# Side-chain chemistry at a nanobody interface with a HIT domain protein

A surface that mixes exposed hydrocarbon with charged groups poses a double problem: a binder must cover the nonpolar parts without stripping water from polar atoms it cannot pair. The site considered here, on a HIT domain-containing protein from the Parcubacteria group, presents this mixture across a helix, a strand and adjoining loops. All structures and binding outcomes described below are computed rather than measured.

The target sequence is: MEENCVFCSSRAEGGRTIFETEHFLLIYDNFPVSKGHALIVSKRHVLSMFELNSWEWCNLSAMVLSAKAYLDKIFHPDGYNVGINCGEAAGQTVFHLHIHVIPRYKGDVTDPRGGIRNLKKSLVPYLVRES

The starting nanobody is: QVQLVESGGGLVQPGGSLRLSCAASGSADDIVVAGWYRQAPGEQRESVASMLLDEFINYADSVKGRFTISRDNAKNTVALQMNSLKPEDTAVYYCHAGQSRDFRTRHYWGQGTQVTVSS

This is the structural model for those sequences.
Amino acid sequence: MEENCVFCSSRAEGGRTIFETEHFLLIYDNFPVSKGHALIVSKRHVLSMFELNSWEWCNLSAMVLSAKAYLDKIFHPDGYNVGINCGEAAGQTVFHLHIHVIPRYKGDVTDPRGGIRNLKKSLVPYLVRES
Amino acid sequence: QVQLVESGGGLVQPGGSLRLSCAASGSADDIVVAGWYRQAPGEQRESVASMLLDEFINYADSVKGRFTISRDNAKNTVALQMNSLKPEDTAVYYCHAGQSRDFRTRHYWGQGTQVTVSS
């Protein structure tokens, strides 16, 4: 299981690695959806954030703040979506915890309202039927 | 390119102190990460202390409260003050720098300096 994990094997000074702590890596996503799209990856092989102990949770929160500060300086985004796919039903395909940090820019979509709420069902304005 | 040169390693008794220093030269603009790693015989290289944007500092759990990373931008150096040293701290210590280039990070390593904590 760990032997075939892409995140277990991509440790330390890889070409996309931005920053490393004892518990987490900050790396650029190989398939970014926006300029500066990054991942926070646990060093320990766990499936989701629900398997983190209290100390790892504290370190994760600090890592998110560090990621934002770094990405702000390099890419100057106008906002962020931060999220985790936990479990196959939520679309997780690599079963090693990785947090998406997705920089957002004004105008990068026509209407950004709803954000994460659009995952299962698109946020659609109430339509008035013409007749 | 960036070149990193460590100094300050050596032999010290348990409970003693050492100060490691790392000087950066060459095209050292846009250094966004500076840090120290260590590797003991038969072990993987591990992060000891790191500093992102001269602001976010992280230490390995085993060295918190004993080690302090600092940076002197005027001298383009990074230091690691190591206090209350234990035999478990024996390792080769490597200076590390991460340089932001074209939406990438390029990583540079020093040659390593030996720290030995023994009676």
């Amino acid at each position: 299981m760990e032997e075939n994990c892409v995140f277990c094997s991509s440790r330390a000074e890889g070409g996309r690695t931005i920053f490393e702590t004892e518990h987490f890596l900050l790396i650029y996503d190989n398939f970014p959806v926006s300029k500066g799209h990054a991942l926070i990856v646990s060093k320990r092989h766990v499936l989701s954030m629900f398997e983190l102990n209290s100390w790892e949770w504290c370190n994760l929160s600090a890592m998110v703040l560090s990621a934002k500060a770094y990405l702000d300086k390099i890419f100057h985004p106008d906002g962020y979506n931060v999220g985790i796919n936990c479990g196959e039903a939520a679309g997780q395909t690599v079963f090693h915890l990785h947090i998406h940090v997705i920089p957002r820019y004004k105008g990068d979509v026509t209407d950004p309202r709803g954000g994460i709420r659009n995952l299962k069902k698109s946020l659609v304005p109430y339509l008035v039927r013409e007749s | 390119q960036v070149q990193l040169v460590e100094s300050g390693g050596g032999l010290v008794q348990p409970g003693g102190s050492l100060r490691l220093s790392c000087a950066a030269s060459g095209s050292a603009d846009d250094i966004v990460v500076a840090g120290w790693y260590r590797q003991a015989p038969g072990e993987q290289r591990e992060s000891v202390a790191s500093m992102l944007l001269d602001e976010f500092i992280n230490y390995a759990d085993s060295v918190k409260g004993r080690f302090t990373i600092s940076r002197d931008n005027a001298k383009n150096t990074v230091a690691l003050q190591m206090n209350s040293l234990k035999p478990e701290d024996t390792a080769v210590y490597y200076c590390h720098a991460g340089q932001s280039r074209d939406f990438r990070t390029r990583h540079y390593w020093g040659q390593g300096t030996q720290v030995t904590v023994s009676s």

Residues are numbered sequentially along each chain, without an antibody numbering scheme. Initially, the binder's CDR2 lies against target F19 and the helical stretch from L65 to K73, while CDR3 reaches target E13, T17, K35 and F75. Each variant is made from, and compared with, the best design so far, called the incumbent. Edits always refer to the binder.

## The target helix and the flanking CDR3

Carrying F56->I in CDR2, the modelled complex appears about as stable as that of the starting design, which remains the incumbent. The phenylalanine rests against target L65, S66 and A69, whereas isoleucine reaches only S66. A smaller hydrophobic side chain thus seems adequate in this setting, although it covers less of the helix.

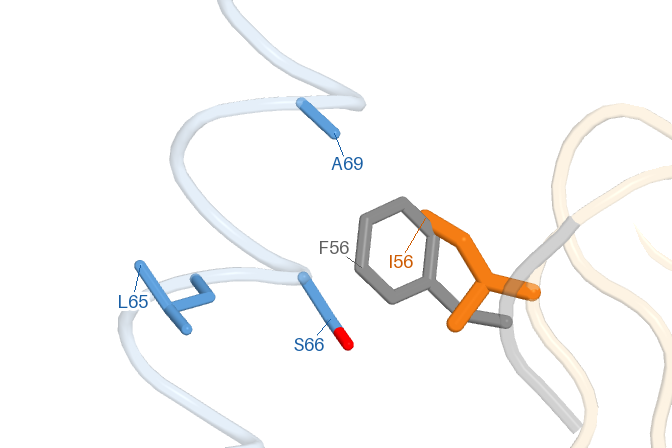
The F56->I edit beside target L65, S66 and A69, with the old side chain gray, the new one orange and target residues blue. Throughout, dashed lines are the polar contacts of just the one model drawn; a bond that most other predictions lack is treated as absent in the text.

Incorporating L53->Y in CDR2 and T105->A in CDR3 is predicted to reduce affinity sharply. In the incumbent, binder L53 lies against target A69, Y70 and K73, while binder T105 only grazes target G15, T17, I18, Y28 and Y70. The variant cannot be placed reliably on the target. Tyrosine may be too bulky for the helix face, but its effect cannot be separated from that of the alanine, and both edits are dropped.

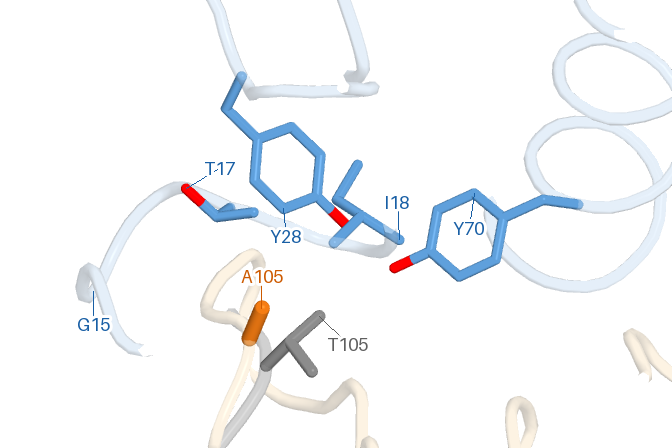
The T105->A edit with target G15, T17, I18, Y28 and Y70.

The S100->L variant is predicted to bind the target about as well as the incumbent. This CDR3 serine hardly reaches target Y70 and I74, whereas leucine settles against I74. Nearby, binder F103 exchanges contact with target K35 for I74 and gains a backbone hydrogen bond to target Y28, and binder T105 forms a hydrogen bond to target Y70. These additions bring no evident net benefit, so serine stays.

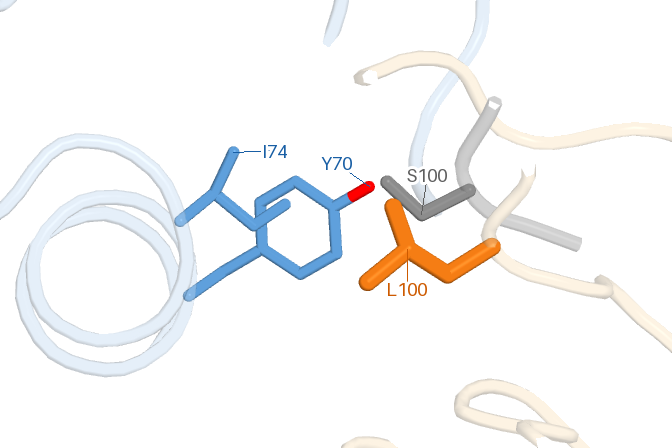
The S100->L edit beside target Y70 and I74.

With L52->N in CDR2, the binder likely ranks far below the incumbent in predicted affinity. Leucine sits among target F19, S66 and Y70, bridging strand and helix, and with asparagine no dependable binding geometry emerges. The side chains are similar in size, which points to polarity as the cause: an amide is costly to bury between aromatic rings without hydrogen-bonding partners. The edit is rejected.

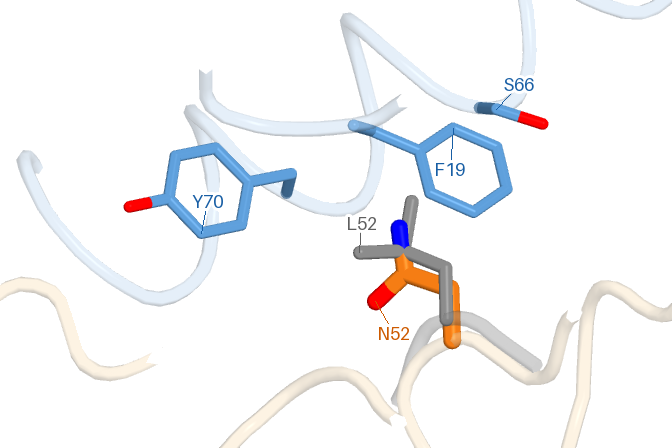
The L52->N variant laid onto the earlier design's pose, with target F19, S66 and Y70.

With R106->E in CDR3, the binder may well bind the target more avidly, and on this prediction it becomes the incumbent. Neither arginine nor glutamate makes a persistent contact with the target, and the only gain is that binder H107 now rests on target A12. Reversing the charge could alter the loop's conformation or its longer-range electrostatics, but the contacts do not establish a cause.

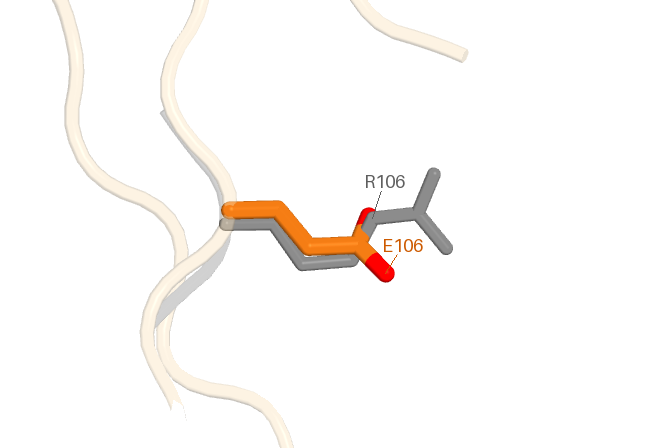
The R106->E edit, with no target residue close enough to be drawn.

## The surface around target F19 and the neighbouring loop

Given L52->F, the variant is expected to surpass the incumbent in binding the target, and it is carried forward. Phenylalanine preserves the leucine's contacts with target F19, S66 and Y70 and extends to I18. The backbone of binder D102 also gains a hydrogen bond to target Y28. In exchange, binder S50 loses its contacts with target F19 and E20, and binder L53 leaves target K73. Taken with the asparagine result, this suggests a hydrophobic recess that an aromatic ring fills more completely than leucine does.

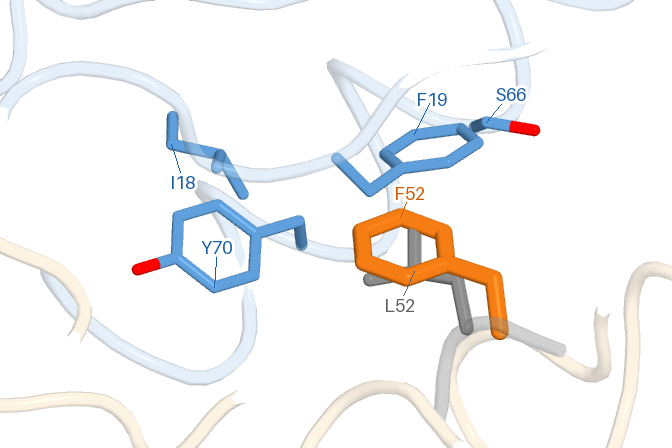
The L52->F edit among target I18, F19, S66 and Y70.

Carrying V33->I in CDR1, the modelled complex appears much less stable than the incumbent, so valine is retained. Both side chains lie against target F19, and the variant even restores contacts from binder S50 and N58 to that ring and from binder L53 to target K73. The contacts do not explain the decline.

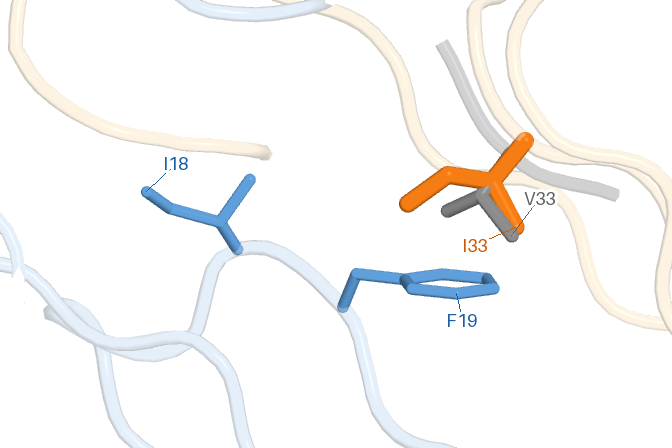
The V33->I edit next to target I18 and F19.

Incorporating D102->F and T105->E in CDR3 is expected to reduce affinity greatly. In the incumbent, both positions form hydrogen bonds through their main chain, D102 to target Y28 and T105 to the backbone of target G15. The variant has no well-defined bound arrangement and is discarded. A carboxylate near target I18 could be costly to desolvate, or the phenylalanine could reshape the loop, but neither explanation is isolated here.

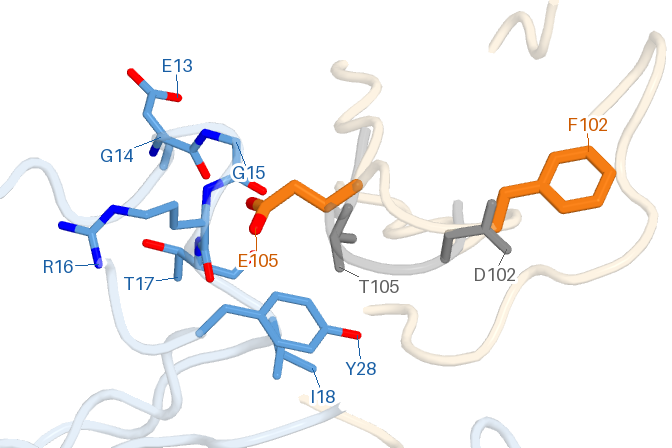
The variant with D102->F and T105->E laid onto the earlier design's pose, with target E13 through I18 and Y28.

The N58->E variant is predicted to bind the target far less avidly than the incumbent and is set aside. Glutamate keeps this CDR2 position's contact with target T21, and binder K64 gains one with target W55, so lost packing is not an evident cause. Repulsion is plausible, since the new negative charge lies near target E22, which already has binder D61 close by.

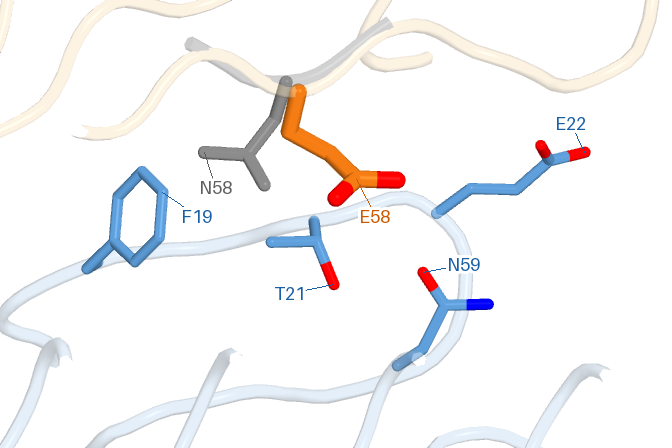
The N58->E edit with target F19, T21, E22 and N59.

With T105->L, the binder likely ranks well below the incumbent in computed binding strength, and threonine stays. Leucine maintains the main-chain hydrogen bond to target G15 and adds packing against target T17 and I18, while the bond from binder D102 to target Y28 disappears. The longer side chain may win its contacts by displacing the loop, although this is only an inference.

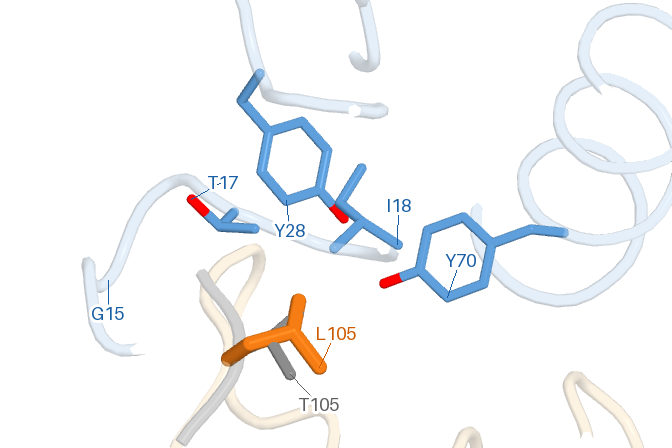
The T105->L edit with target G15, T17, I18, Y28 and Y70.

With L53->E and D102->E, the binder may well bind much less avidly, according to the prediction, and neither edit is kept. Binder L53 originally covers target A69 and Y70, and the D102 backbone bonds to target Y28; the variant yields no trustworthy pose for comparison. Placing a charge on a nonpolar helix face is chemically more drastic than lengthening an acid by a methylene group, but either could contribute.

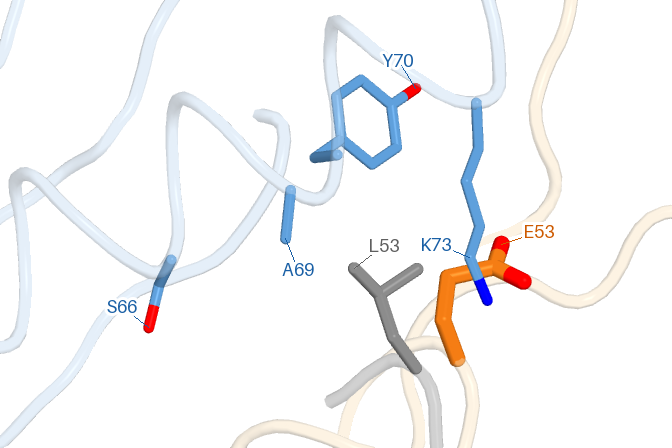
The L53->E edit beside target S66, A69, Y70 and K73.

Given N58->F and T105->V, the variant is expected to surpass the incumbent in binding the target, and it takes its place. Where asparagine meets only target T21, phenylalanine also covers F19, A62 and M63, a largely nonpolar patch between strand and helix. Valine keeps the main-chain bond to target G15 and leans on target I18, offering a hydrocarbon surface within roughly the shape of threonine. Both changes are chemically reasonable, and neither can claim the gain alone.

The hydrogen bonds from binder D61 to target W55 and from binder D102 to target Y28 are lost. The latter is therefore dispensable here, which weakens it as a sole explanation for the T105->L result.

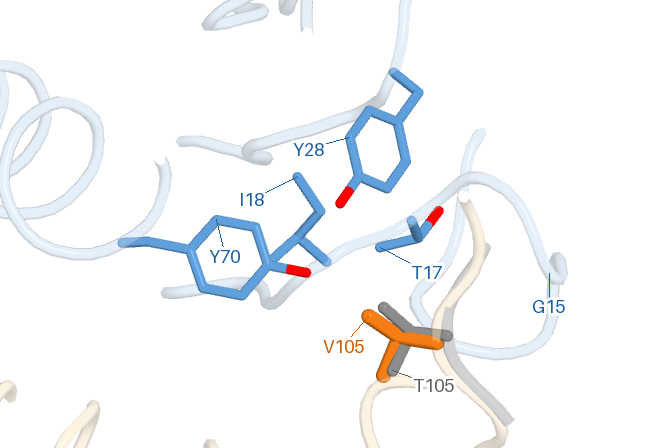
The T105->V edit with target G15, T17, I18, Y28 and Y70.

## CDR1 and the tip of CDR3

Carrying V33->I and F103->P, the modelled complex appears about as stable as the incumbent, which is retained. Isoleucine still meets target F19. Proline keeps the phenylalanine's contact with target F75, gives up K35 and gains a backbone hydrogen bond to target Y28. Among other shifts, binder D102 reaches target I74, and binder V105 trades its bond to target G15 for contact with Y70. An aromatic ring at position 103 seems unnecessary, at least in this combination.

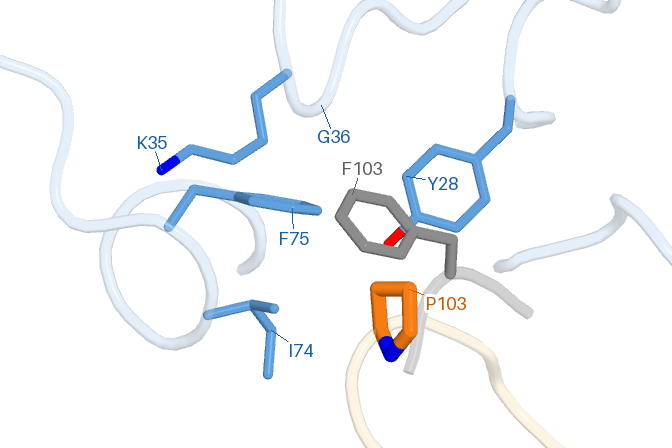
The F103->P edit with target Y28, K35, G36, I74 and F75.

Incorporating V33->I alone is predicted to leave affinity essentially unaltered, and the edit is not adopted. Its contact with target F19 persists, while binder F52 shifts from target I18 to L26 and binder V105 replaces binder V32 against target Y70. The same edit is strongly unfavourable before N58->F and T105->V are introduced, so its effect evidently depends on the surrounding sequence.

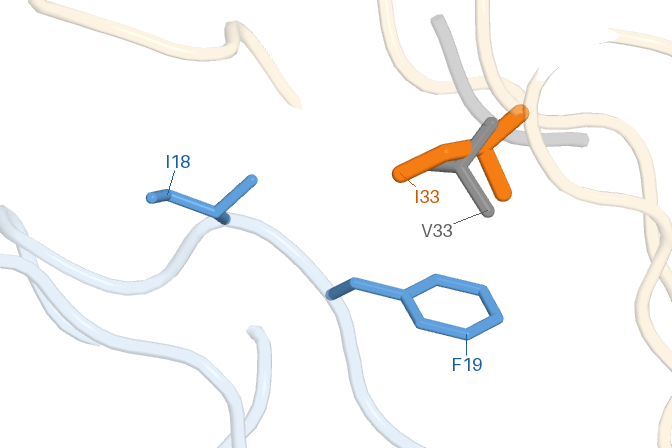
The V33->I edit beside target I18 and F19.

The R104->Y variant is expected to bind the target about as well as the incumbent. Arginine only brushes target G15 and Y28, whereas tyrosine lies against G15. Neither removing the positive charge nor adding the ring yields a net advantage, as might be expected at the rim of an interface, and arginine stays.

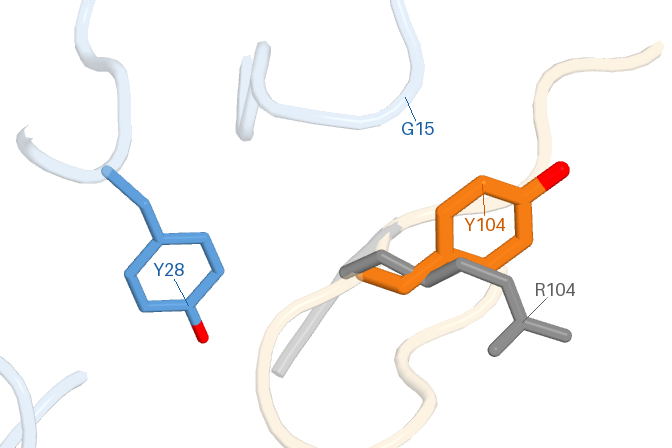
The R104->Y edit near target G15 and Y28.

## CDR2 along the helix face

With F56->V, the binder likely ranks below the incumbent in predicted affinity, so phenylalanine remains. Its ring spans target L65, S66 and A69, whereas valine scarcely reaches S66. Since isoleucine is tolerated earlier, valine may fall just short of the size needed to engage the helix, although the two edits are made in different backgrounds.

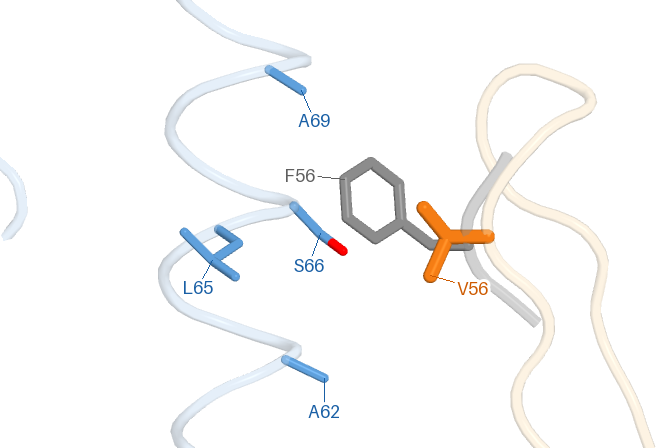
The F56->V edit with target A62, L65, S66 and A69.

With F52->Y and R104->E, the prediction is that the binder may well bind far less avidly, and the incumbent stands. Tyrosine retains contact with target F19, S66 and Y70 and hydrogen-bonds to the backbone of S66 and Y70, but loses I18. Glutamate lies against target G15, which arginine only skims, and binder H107 gains contact with target E13. Burying the hydroxyl may cost more than its bonds repay, or the new acid may be repelled by target E13; the paired edits leave this unresolved.

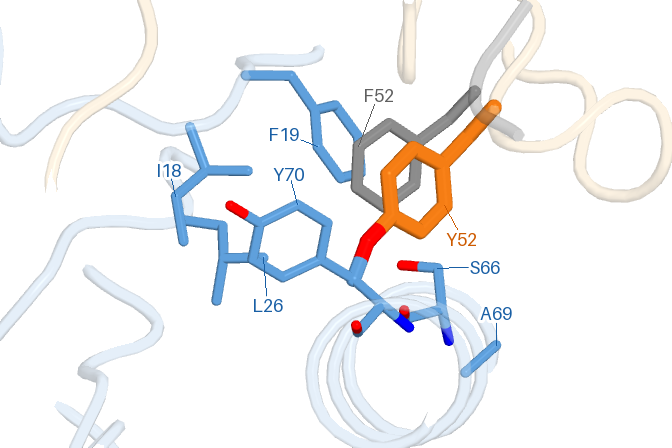
The F52->Y edit among target I18, F19, L26, S66, A69 and Y70.

## The interface as a whole

The best design carries L52->F, N58->F, T105->V and R106->E. It is predicted to bind far better than the starting nanobody, and its interface is modelled with confidence.

Its sequence is: QVQLVESGGGLVQPGGSLRLSCAASGSADDIVVAGWYRQAPGEQRESVASMFLDEFIFYADSVKGRFTISRDNAKNTVALQMNSLKPEDTAVYYCHAGQSRDFRVEHYWGQGTQVTVSS

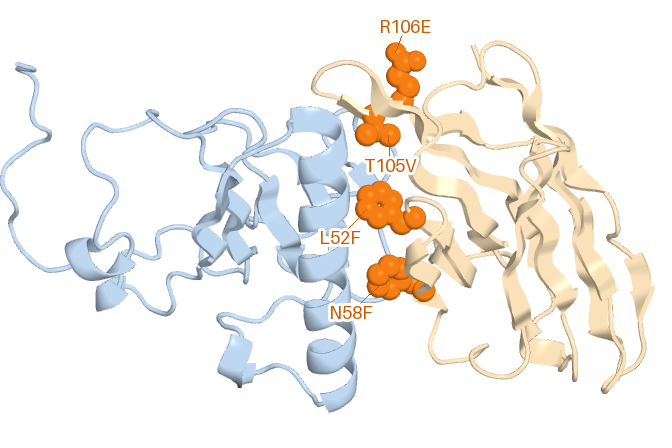
The whole final complex, with the target pale blue, the binder pale orange and the side chains that differ from the start shown as orange spheres.

The predictions favour a hydrophobic CDR2 spanning target F19 and the adjacent helix. Phenylalanine at binder position 52 has the clearest support, while F58 is supported jointly with a compact valine at 105. Binder L53 and a sizeable nonpolar residue at 56 cover the helix, and binder V32 and V33 meet target Y70 and F19, respectively. Around this core, binder Y37, Q44, R45 and D61 make polar contacts with target E20, R11, E13 and H23, though no edit tests them. Glutamate is preferred to arginine at binder position 106, and positions 100, 103 and 104 tolerate some change.

The predictions argue against an amide at binder position 52, an acid at 58, leucine at 105 and shortening to valine at 56. Less certainly, because the evidence comes from paired edits, they disfavour tyrosine at 52 and tyrosine or glutamate at 53. What they favour at this site is nonpolar side chains sized to the available space, with charge kept away from the hydrophobic core.